Designing a nanobody against an HNH endonuclease

The target is an HNH endonuclease from Planctomycetota.

Target sequence: MARCERGYLCKVCGKEVEELTESDLYLRYVLGEVDPELLHKLPERHIRCNPVLAQFIVAPGWPSIAIEGAFAKTELDPQFVALEESRVTRGYLRLQELGRLGLPIHDYPLPESRPEGQSSEASPR

Starting nanobody, numbered sequentially along the chain: QLQLVESGGGLVQAGGSMRLSCAASRNTDVAAMGWHRQAPGKQRELVAKILFGSIFYADSVKGRFTISRDNTKNTVYLQMNSLKVEDTAVYYCAAALSDDIGSYWGQGTQVTVSS

The two are predicted to dock like this:
């Protein structure tokens, strides 16, 4: 099972992606966008090194990222931007918590990003 | 130096279908691809995009248009069904690279829907 560890170099800046919490690949996996069987095959990069996605993180302590062009949130429909900001920020916050939750890797994705059915992510209620 | 080559536009009757294609030249690090359109006298609007597997559709096209991507050819497609006269516009392919904060545009292809 692939995971973000020491030794994976960011495709963009060339420096190590040292923690799961910095990983764009795992952020996209949490968002339901990556087949878990491909995690070890796909390139790694820092979240900040994917500004097309990272611009939608609106979380305390995350510096805003601005880009230009067709995919900049300033050029996109405001309703789409609001939905994407909610979705990506929820994924980012979940990624920050994964180390403490102790979940198996198949349970990393947000519950709403999985096929219909119950997640094993549920803790005691 | 990403180049985008659009094809598939033309004239179609209302209710008809049309498929647009946009091929990226030789760069496999395309993070996002999508379609915008601009009708005469109007501002350009987003129609659909794929960003690292996330798909977005403008409300005006949901259920009628389908975007898809063939990664082996670096090509994005827009299948347009149940076309309406208000879909008449120049359609622009756009792409963004993973390691670049900018974007690239095709030259546009005219789609004309007649009643």
């Amino acid at each position: 099972m692939a995971r973000c560890e020491r030794g994976y170099l960011c495709k963009v800046c060339g420096k190590e992606v040292e923690e799961l919490t910095e990983s764009d690949l795992y952020l996209r996996y949490v968002l339901g966008e990556v087949d878990p069987e491909l995690l070890h095959k796909l390139p790694e990069r820092h979240i900040r090194c994917n500004p097309v996605l990272a611009q939608f993180i609106v979380a305390p302590g995350w510096p805003s990222i601005a880009i230009e062009g067709a995919f900049a949130k300033t050029e996109l429909d405001p309703q789409f931007v609001a939905l994407e900001e909610s979705r990506v920020t929820r994924g980012y916050l979940r990624l920050q918590e994964l180390g403490r939750l102790g979940l198996p890797i198949h349970d990393y994705p947000l519950p709403e990003s999985r096929p219909e059915g119950q997640s094993s992510e549920a803790s005691p209620r | 130096q990403l180049q985008l080559v659009e094809s598939g536009g033309g004239l179609v009757q209302a209710g008809g279908s049309m498929r647009l294609s946009c091929a990226a030249s030789r760069n496999t690090d395309v993070a996002a691809m999508g379609w915008h359109r601009q009708a005469p006298g109007k501002q350009r609007e987003l129609v659909a995009k794929i960003l690292f597997g996330s798909i977005f559709y403008a409300d005006s096209v949901k259920g009628r248009f389908t975007i898809s991507r063939d990664n082996t050819k670096n090509t994005v497609y827009l299948q347009m069904n149940s076309l309406k006269v208000e879909d008449t516009a120049v359609y622009y392919c756009a792409a963004a690279l993973s390691d670049d904060i900018g974007s690239y545009w095709g030259q546009g292809t005219q789609v004309t829907v007649s009643s």

Every structure described here, like every gain, loss or lack of change, is a computed estimate rather than a measurement.

What happens if the binder changes from F to L at position 52, in its CDR2 loop?

Prediction: The modelled interaction is about as strong as before. Leucine keeps the ring's contact with target R28 and trades target N50 for L53, which may be an even exchange. The starting design remains the reference, the best design so far, on which each variant is built and against which it is judged.

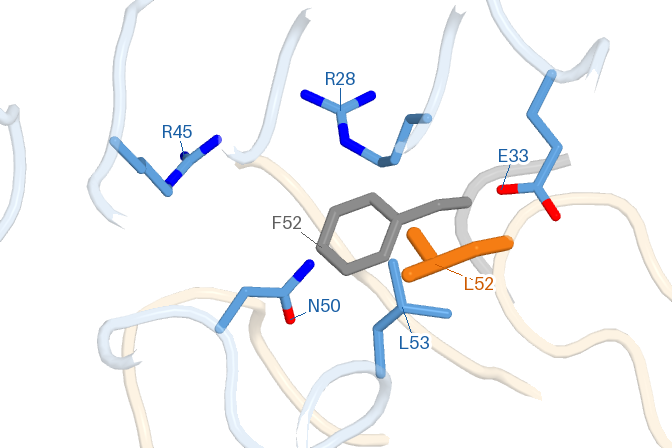
F to L at position 52, with the old side chain gray, the new one orange and target residues, including R28, N50 and L53, blue. These views use one predicted model apiece and draw its polar contacts as dashes; the description keeps to bonds found in a majority of the models.

What comes of combining L to K at position 51 and F to D at position 56, in CDR2, with S to K at position 103, in CDR3?

Prediction: Affinity is expected to fall sharply, and the variant cannot be placed reliably on the target. In the reference, binder L51 lies against target V52 and F56, the binder's own F56 meets target F80, and binder S103 hydrogen-bonds to the backbone of target A70. Charges probably suit these largely nonpolar surroundings poorly, though no single replacement can be blamed.

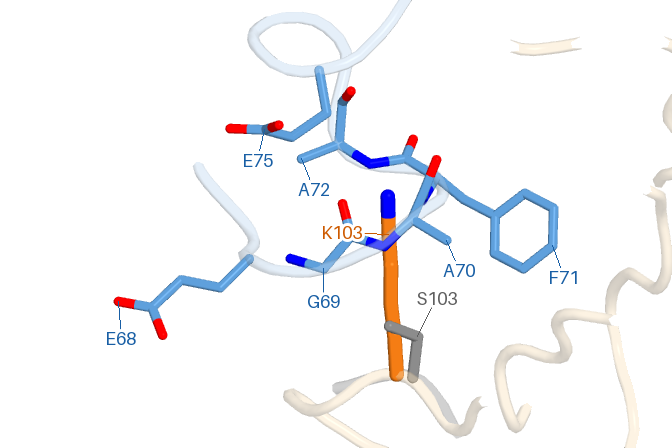
S to K at position 103, overlaid on the reference pose near target G69, A70 and F71.

How does L to G at position 51 fare by itself?

Prediction: The modelled interaction gets weaker, and the binding geometry becomes uncertain. Glycine has no side chain to cover target V52 and F56, so the loss of hydrophobic contact is a likely cause. Leucine stays.

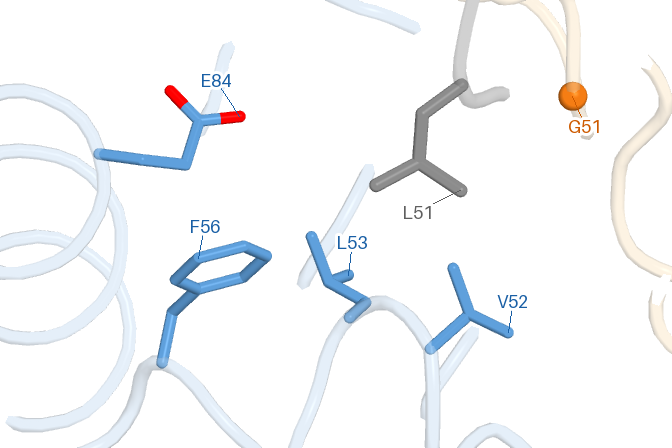
L to G at position 51, beside target V52, L53 and F56.

And what of I to G at position 101, in CDR3?

Prediction: Predicted affinity rises, and this variant becomes the reference. Isoleucine rests on target P51 and I67, which glycine only grazes. Elsewhere, binder L51 leaves target V52 and gains F71 and F80, while binder H36 loses target A70. Removing bulk may let the nanobody settle differently, since the local contacts alone do not explain the gain.

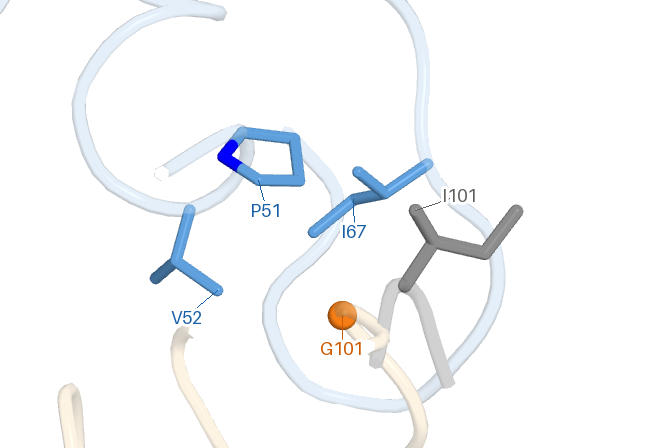
I to G at position 101, with target P51, V52 and I67.

What follows from A to Y at position 32, in CDR1, together with F to W at position 52?

Prediction: The pair is computed to be highly unfavorable, with no dependable bound structure. In the reference, binder A32 sits against target F71, and binder F52 fits among target R28, E33, V52 and L53. Either larger ring might crowd its site, and neither is kept.

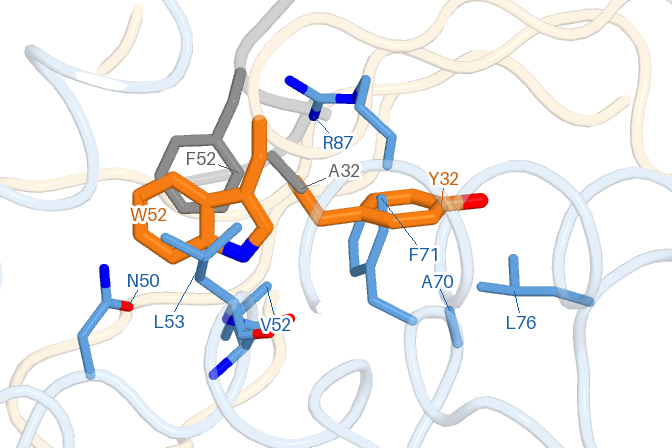
A to Y at position 32 and F to W at position 52, overlaid on the reference pose near target V52, L53 and F71.

Does F to Y at position 52 make a difference?

Prediction: The modelled interaction gets stronger, and Y52 joins the reference. The ring still touches target R28, E33 and L53, though no longer V52, and tyrosine adds a hydrogen bond to target N50. That bond plausibly outweighs the losses, which include binder L51's contacts with target F71 and F80.

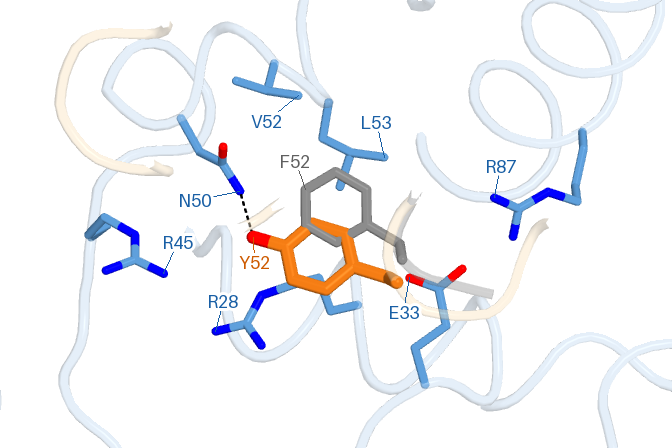
F to Y at position 52, among target R28, E33, N50 and L53.

What does S to L at position 54, in CDR2, do?

Prediction: Predicted affinity falls steeply, and no trustworthy pose emerges. Serine touches target F80 and hydrogen-bonds to E84 and R87 on a target helix. A leucine side chain cannot form such bonds, which suggests that this charged patch needs a polar partner.

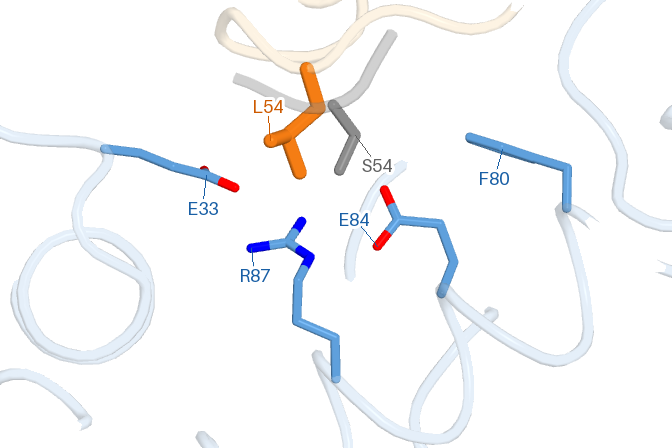
S to L at position 54, facing target F80, E84 and R87.

How does the design respond to S to E at position 98, in CDR3?

Prediction: The replacement is computed to be unfavorable. Serine only brushes the target, whereas glutamate forms salt bridges with target R28 and R45. However, it also approaches the negative charge of target D24. Repulsion, or the cost of stripping water from a charged group, may exceed what the bridges provide.

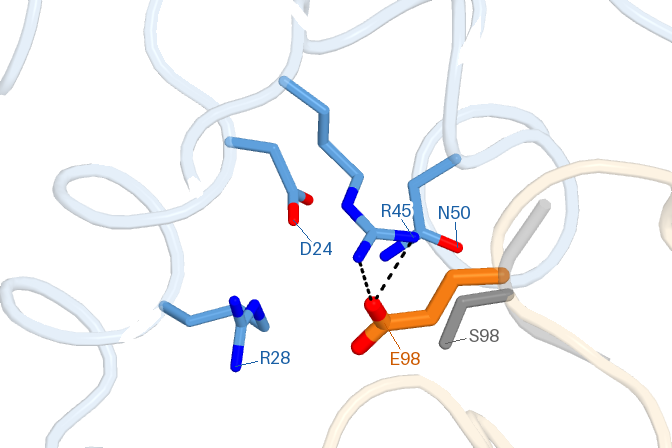
S to E at position 98, with target D24, R28, R45 and N50.

One residue along, what is the effect of D to F at position 99?

Prediction: The modelled interaction gets weaker. Both side chains touch target V12, but phenylalanine lacks aspartate's salt bridge to target R45, which instead gains a hydrogen bond from binder S98. The lost bridge need not be the cause, as a bulky nonpolar ring may simply fit this spot poorly.

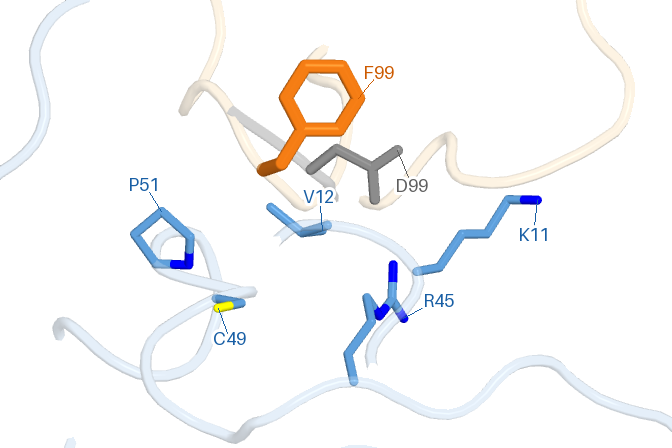
D to F at position 99, near target K11, V12 and R45.

Over in CDR1, what about D to W at position 29?

Prediction: There is a large fall in predicted affinity. Tryptophan spreads across target K11, P43 and R45, but gives up aspartate's salt bridge to R45. Broad contact appears to be a poor substitute for a matching charge at this position, and D29 stays.

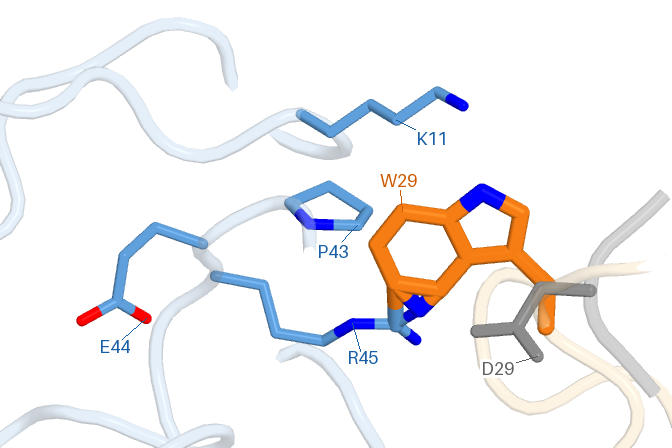
D to W at position 29, alongside target K11, P43 and R45.

Where does S to A at position 98 lead?

Prediction: This replacement is computed to be favorable and is carried forward. Alanine nestles against target N50, which serine scarcely reaches. Binder D29 also gains close contact with target R45, and binder D99 forms a salt bridge with target K11. A small nonpolar side chain may help the loop seat without burying an unpaired hydroxyl.

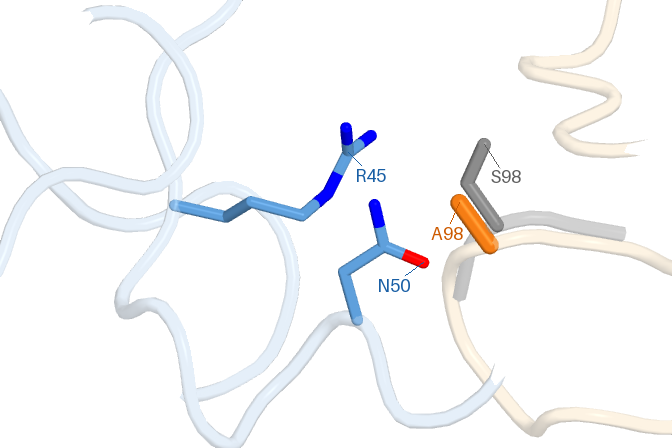
S to A at position 98, next to target R45 and N50.

What results from pairing F to N at position 56 with G to H at position 101?

Prediction: Predicted affinity falls, so the pair is set aside. Asparagine keeps contact with target F80 but loses D77. Histidine touches target P51 and makes a backbone hydrogen bond with target E68, yet binder D29, Y52 and A96 lose packing against target R45, E33 and V52, respectively. Renewed bulk at position 101 may shift the fit, although the two effects are not separated.

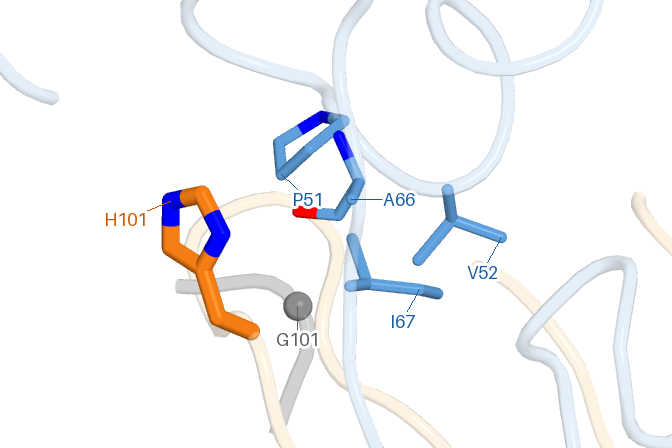
G to H at position 101, with target P51, V52 and I67.

Suppose CDR2 takes G to T at position 53, S to R at position 54 and F to N at position 56 all at once. What then?

Prediction: The modelled interaction gets stronger, and all three enter the reference. Threonine hydrogen-bonds to target E33, which glycine hardly meets. Arginine lies along target F80, E84 and R87, forming a salt bridge with E84 despite the like charge of R87 nearby. Asparagine retains target F80, and binder K49 gains a hydrogen bond to the backbone of target E75.

Some contacts disappear, including the bridge from binder D99 to target K11. Better pairing with the target's acidic residues may explain the net gain, but the credit belongs to the set.

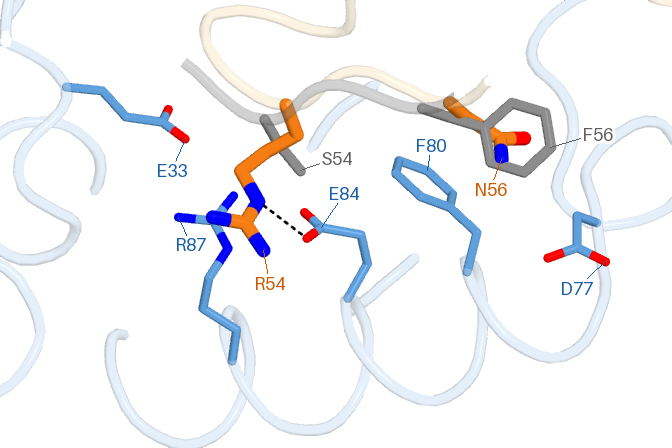
S to R at position 54 and F to N at position 56, near target D77, F80, E84 and R87.

How do D to N at position 29, L to V at position 51 and, in CDR3, A to G at position 94 act together?

Prediction: The combination is computed to be strongly unfavorable. At position 29, the salt bridge to target R45 becomes a hydrogen bond. Valine reaches only target F80, where leucine also covers target F56 and F71, and glycine nearly loses alanine's contact with F71. Any of these losses could contribute.

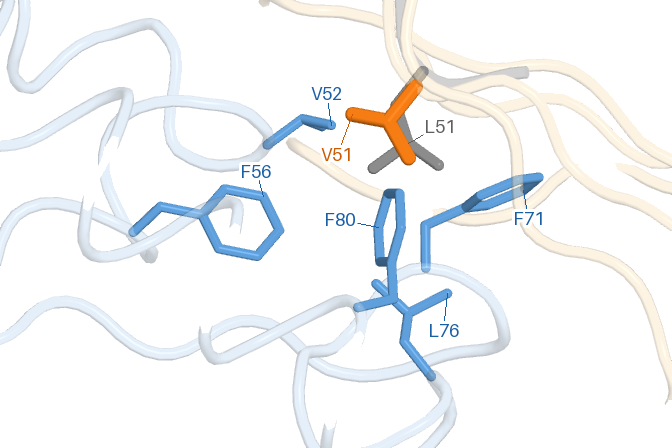
L to V at position 51, with target F56, F71 and F80.

What is the outcome of D to G at position 99?

Prediction: Predicted affinity is essentially unchanged, and the reference stands. Glycine gives up the salt bridge to target R45 and only skims target V12, C49 and P51. That bridge evidently adds little on balance, which points to bulk as the earlier problem with phenylalanine.

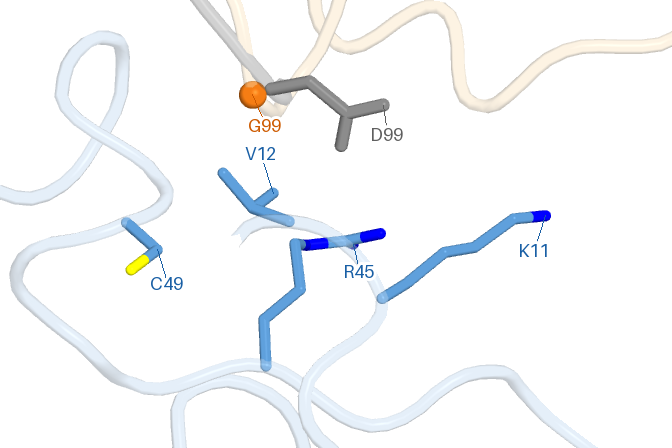
D to G at position 99, beside target V12, R45 and C49.

Back in CDR2, how does Y to D at position 52 turn out?

Prediction: The modelled interaction gets much weaker. Aspartate loses both tyrosine's contact with target R28 and its hydrogen bond to target N50, and it puts a negative charge near target E33. Lost packing and repulsion probably act together.

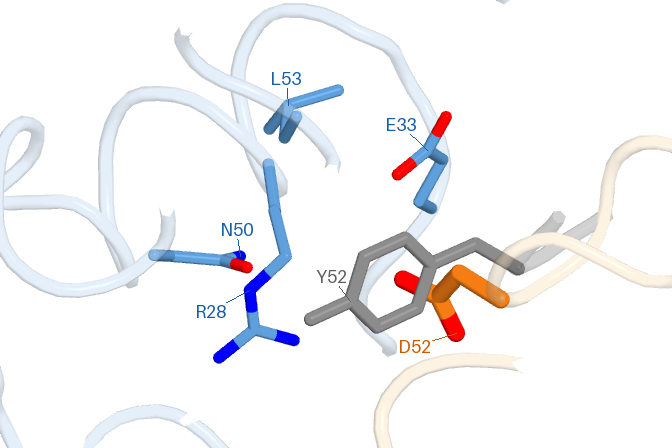
Y to D at position 52, among target R28, E33 and N50.

What if L to I at position 51 accompanies D to G at position 99?

Prediction: Predicted affinity rises, and both replacements are kept. Isoleucine holds on to target F56 and exchanges target F71 and F80 for L76, while glycine now makes a backbone hydrogen bond with target C49. Since the glycine replacement alone is neutral, the gain probably comes from isoleucine's different branching, either by itself or in concert with the more flexible loop.

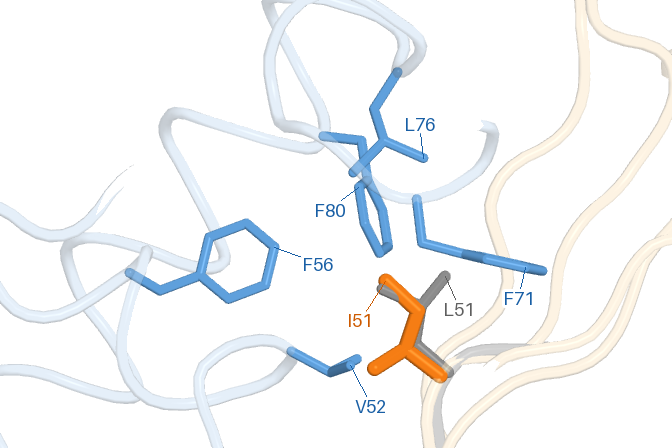
L to I at position 51, with target F56, F71, L76 and F80.

This last variant is the best overall, with a confidently modelled interface and a predicted affinity far above that of the starting design.

Final sequence: QLQLVESGGGLVQAGGSMRLSCAASRNTDVAAMGWHRQAPGKQRELVAKIIYTRINYADSVKGRFTISRDNTKNTVYLQMNSLKVEDTAVYYCAAALAGDGGSYWGQGTQVTVSS

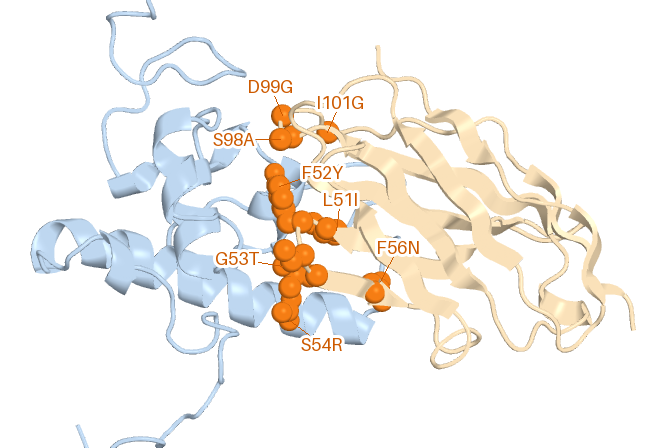
The whole final complex, with the target pale blue, the binder pale orange and side chains that differ from the start as orange spheres.

The predictions favor a binder that covers the target's nonpolar surface around A70 and F71. Binder A32, K49, A94 and A96 surround target F71, framework residues H36 and W105 rest on target A70, and binder K49 and S103 hydrogen-bond to the nearby backbone. None of these is varied alone, so their roles are inferred mainly from the modelled structure. Beside them, position 51 does best with a sizeable aliphatic side chain, with isoleucine reaching target F56 and L76.

Around that center, the predictions favor well-matched polar partners: aspartate at binder position 29 for target R45, and tyrosine at 52 for target R28 and N50. Binder T53, R54 and N56 are favored as a group, facing target E33, E84 and F80, respectively. In CDR3 the preference is for small residues, with alanine at 98, glycine at 101 and glycine tolerated at 99, where the two glycines bond through their backbones to target E68 and C49.

The computed results argue against glycine at binder position 51, aspartate at 52, glutamate at 98, leucine at 54 and large aromatic rings at 29 or 99. An added salt bridge or a broader contact is not enough to raise predicted affinity unless the side chain also suits the space and the charges around it.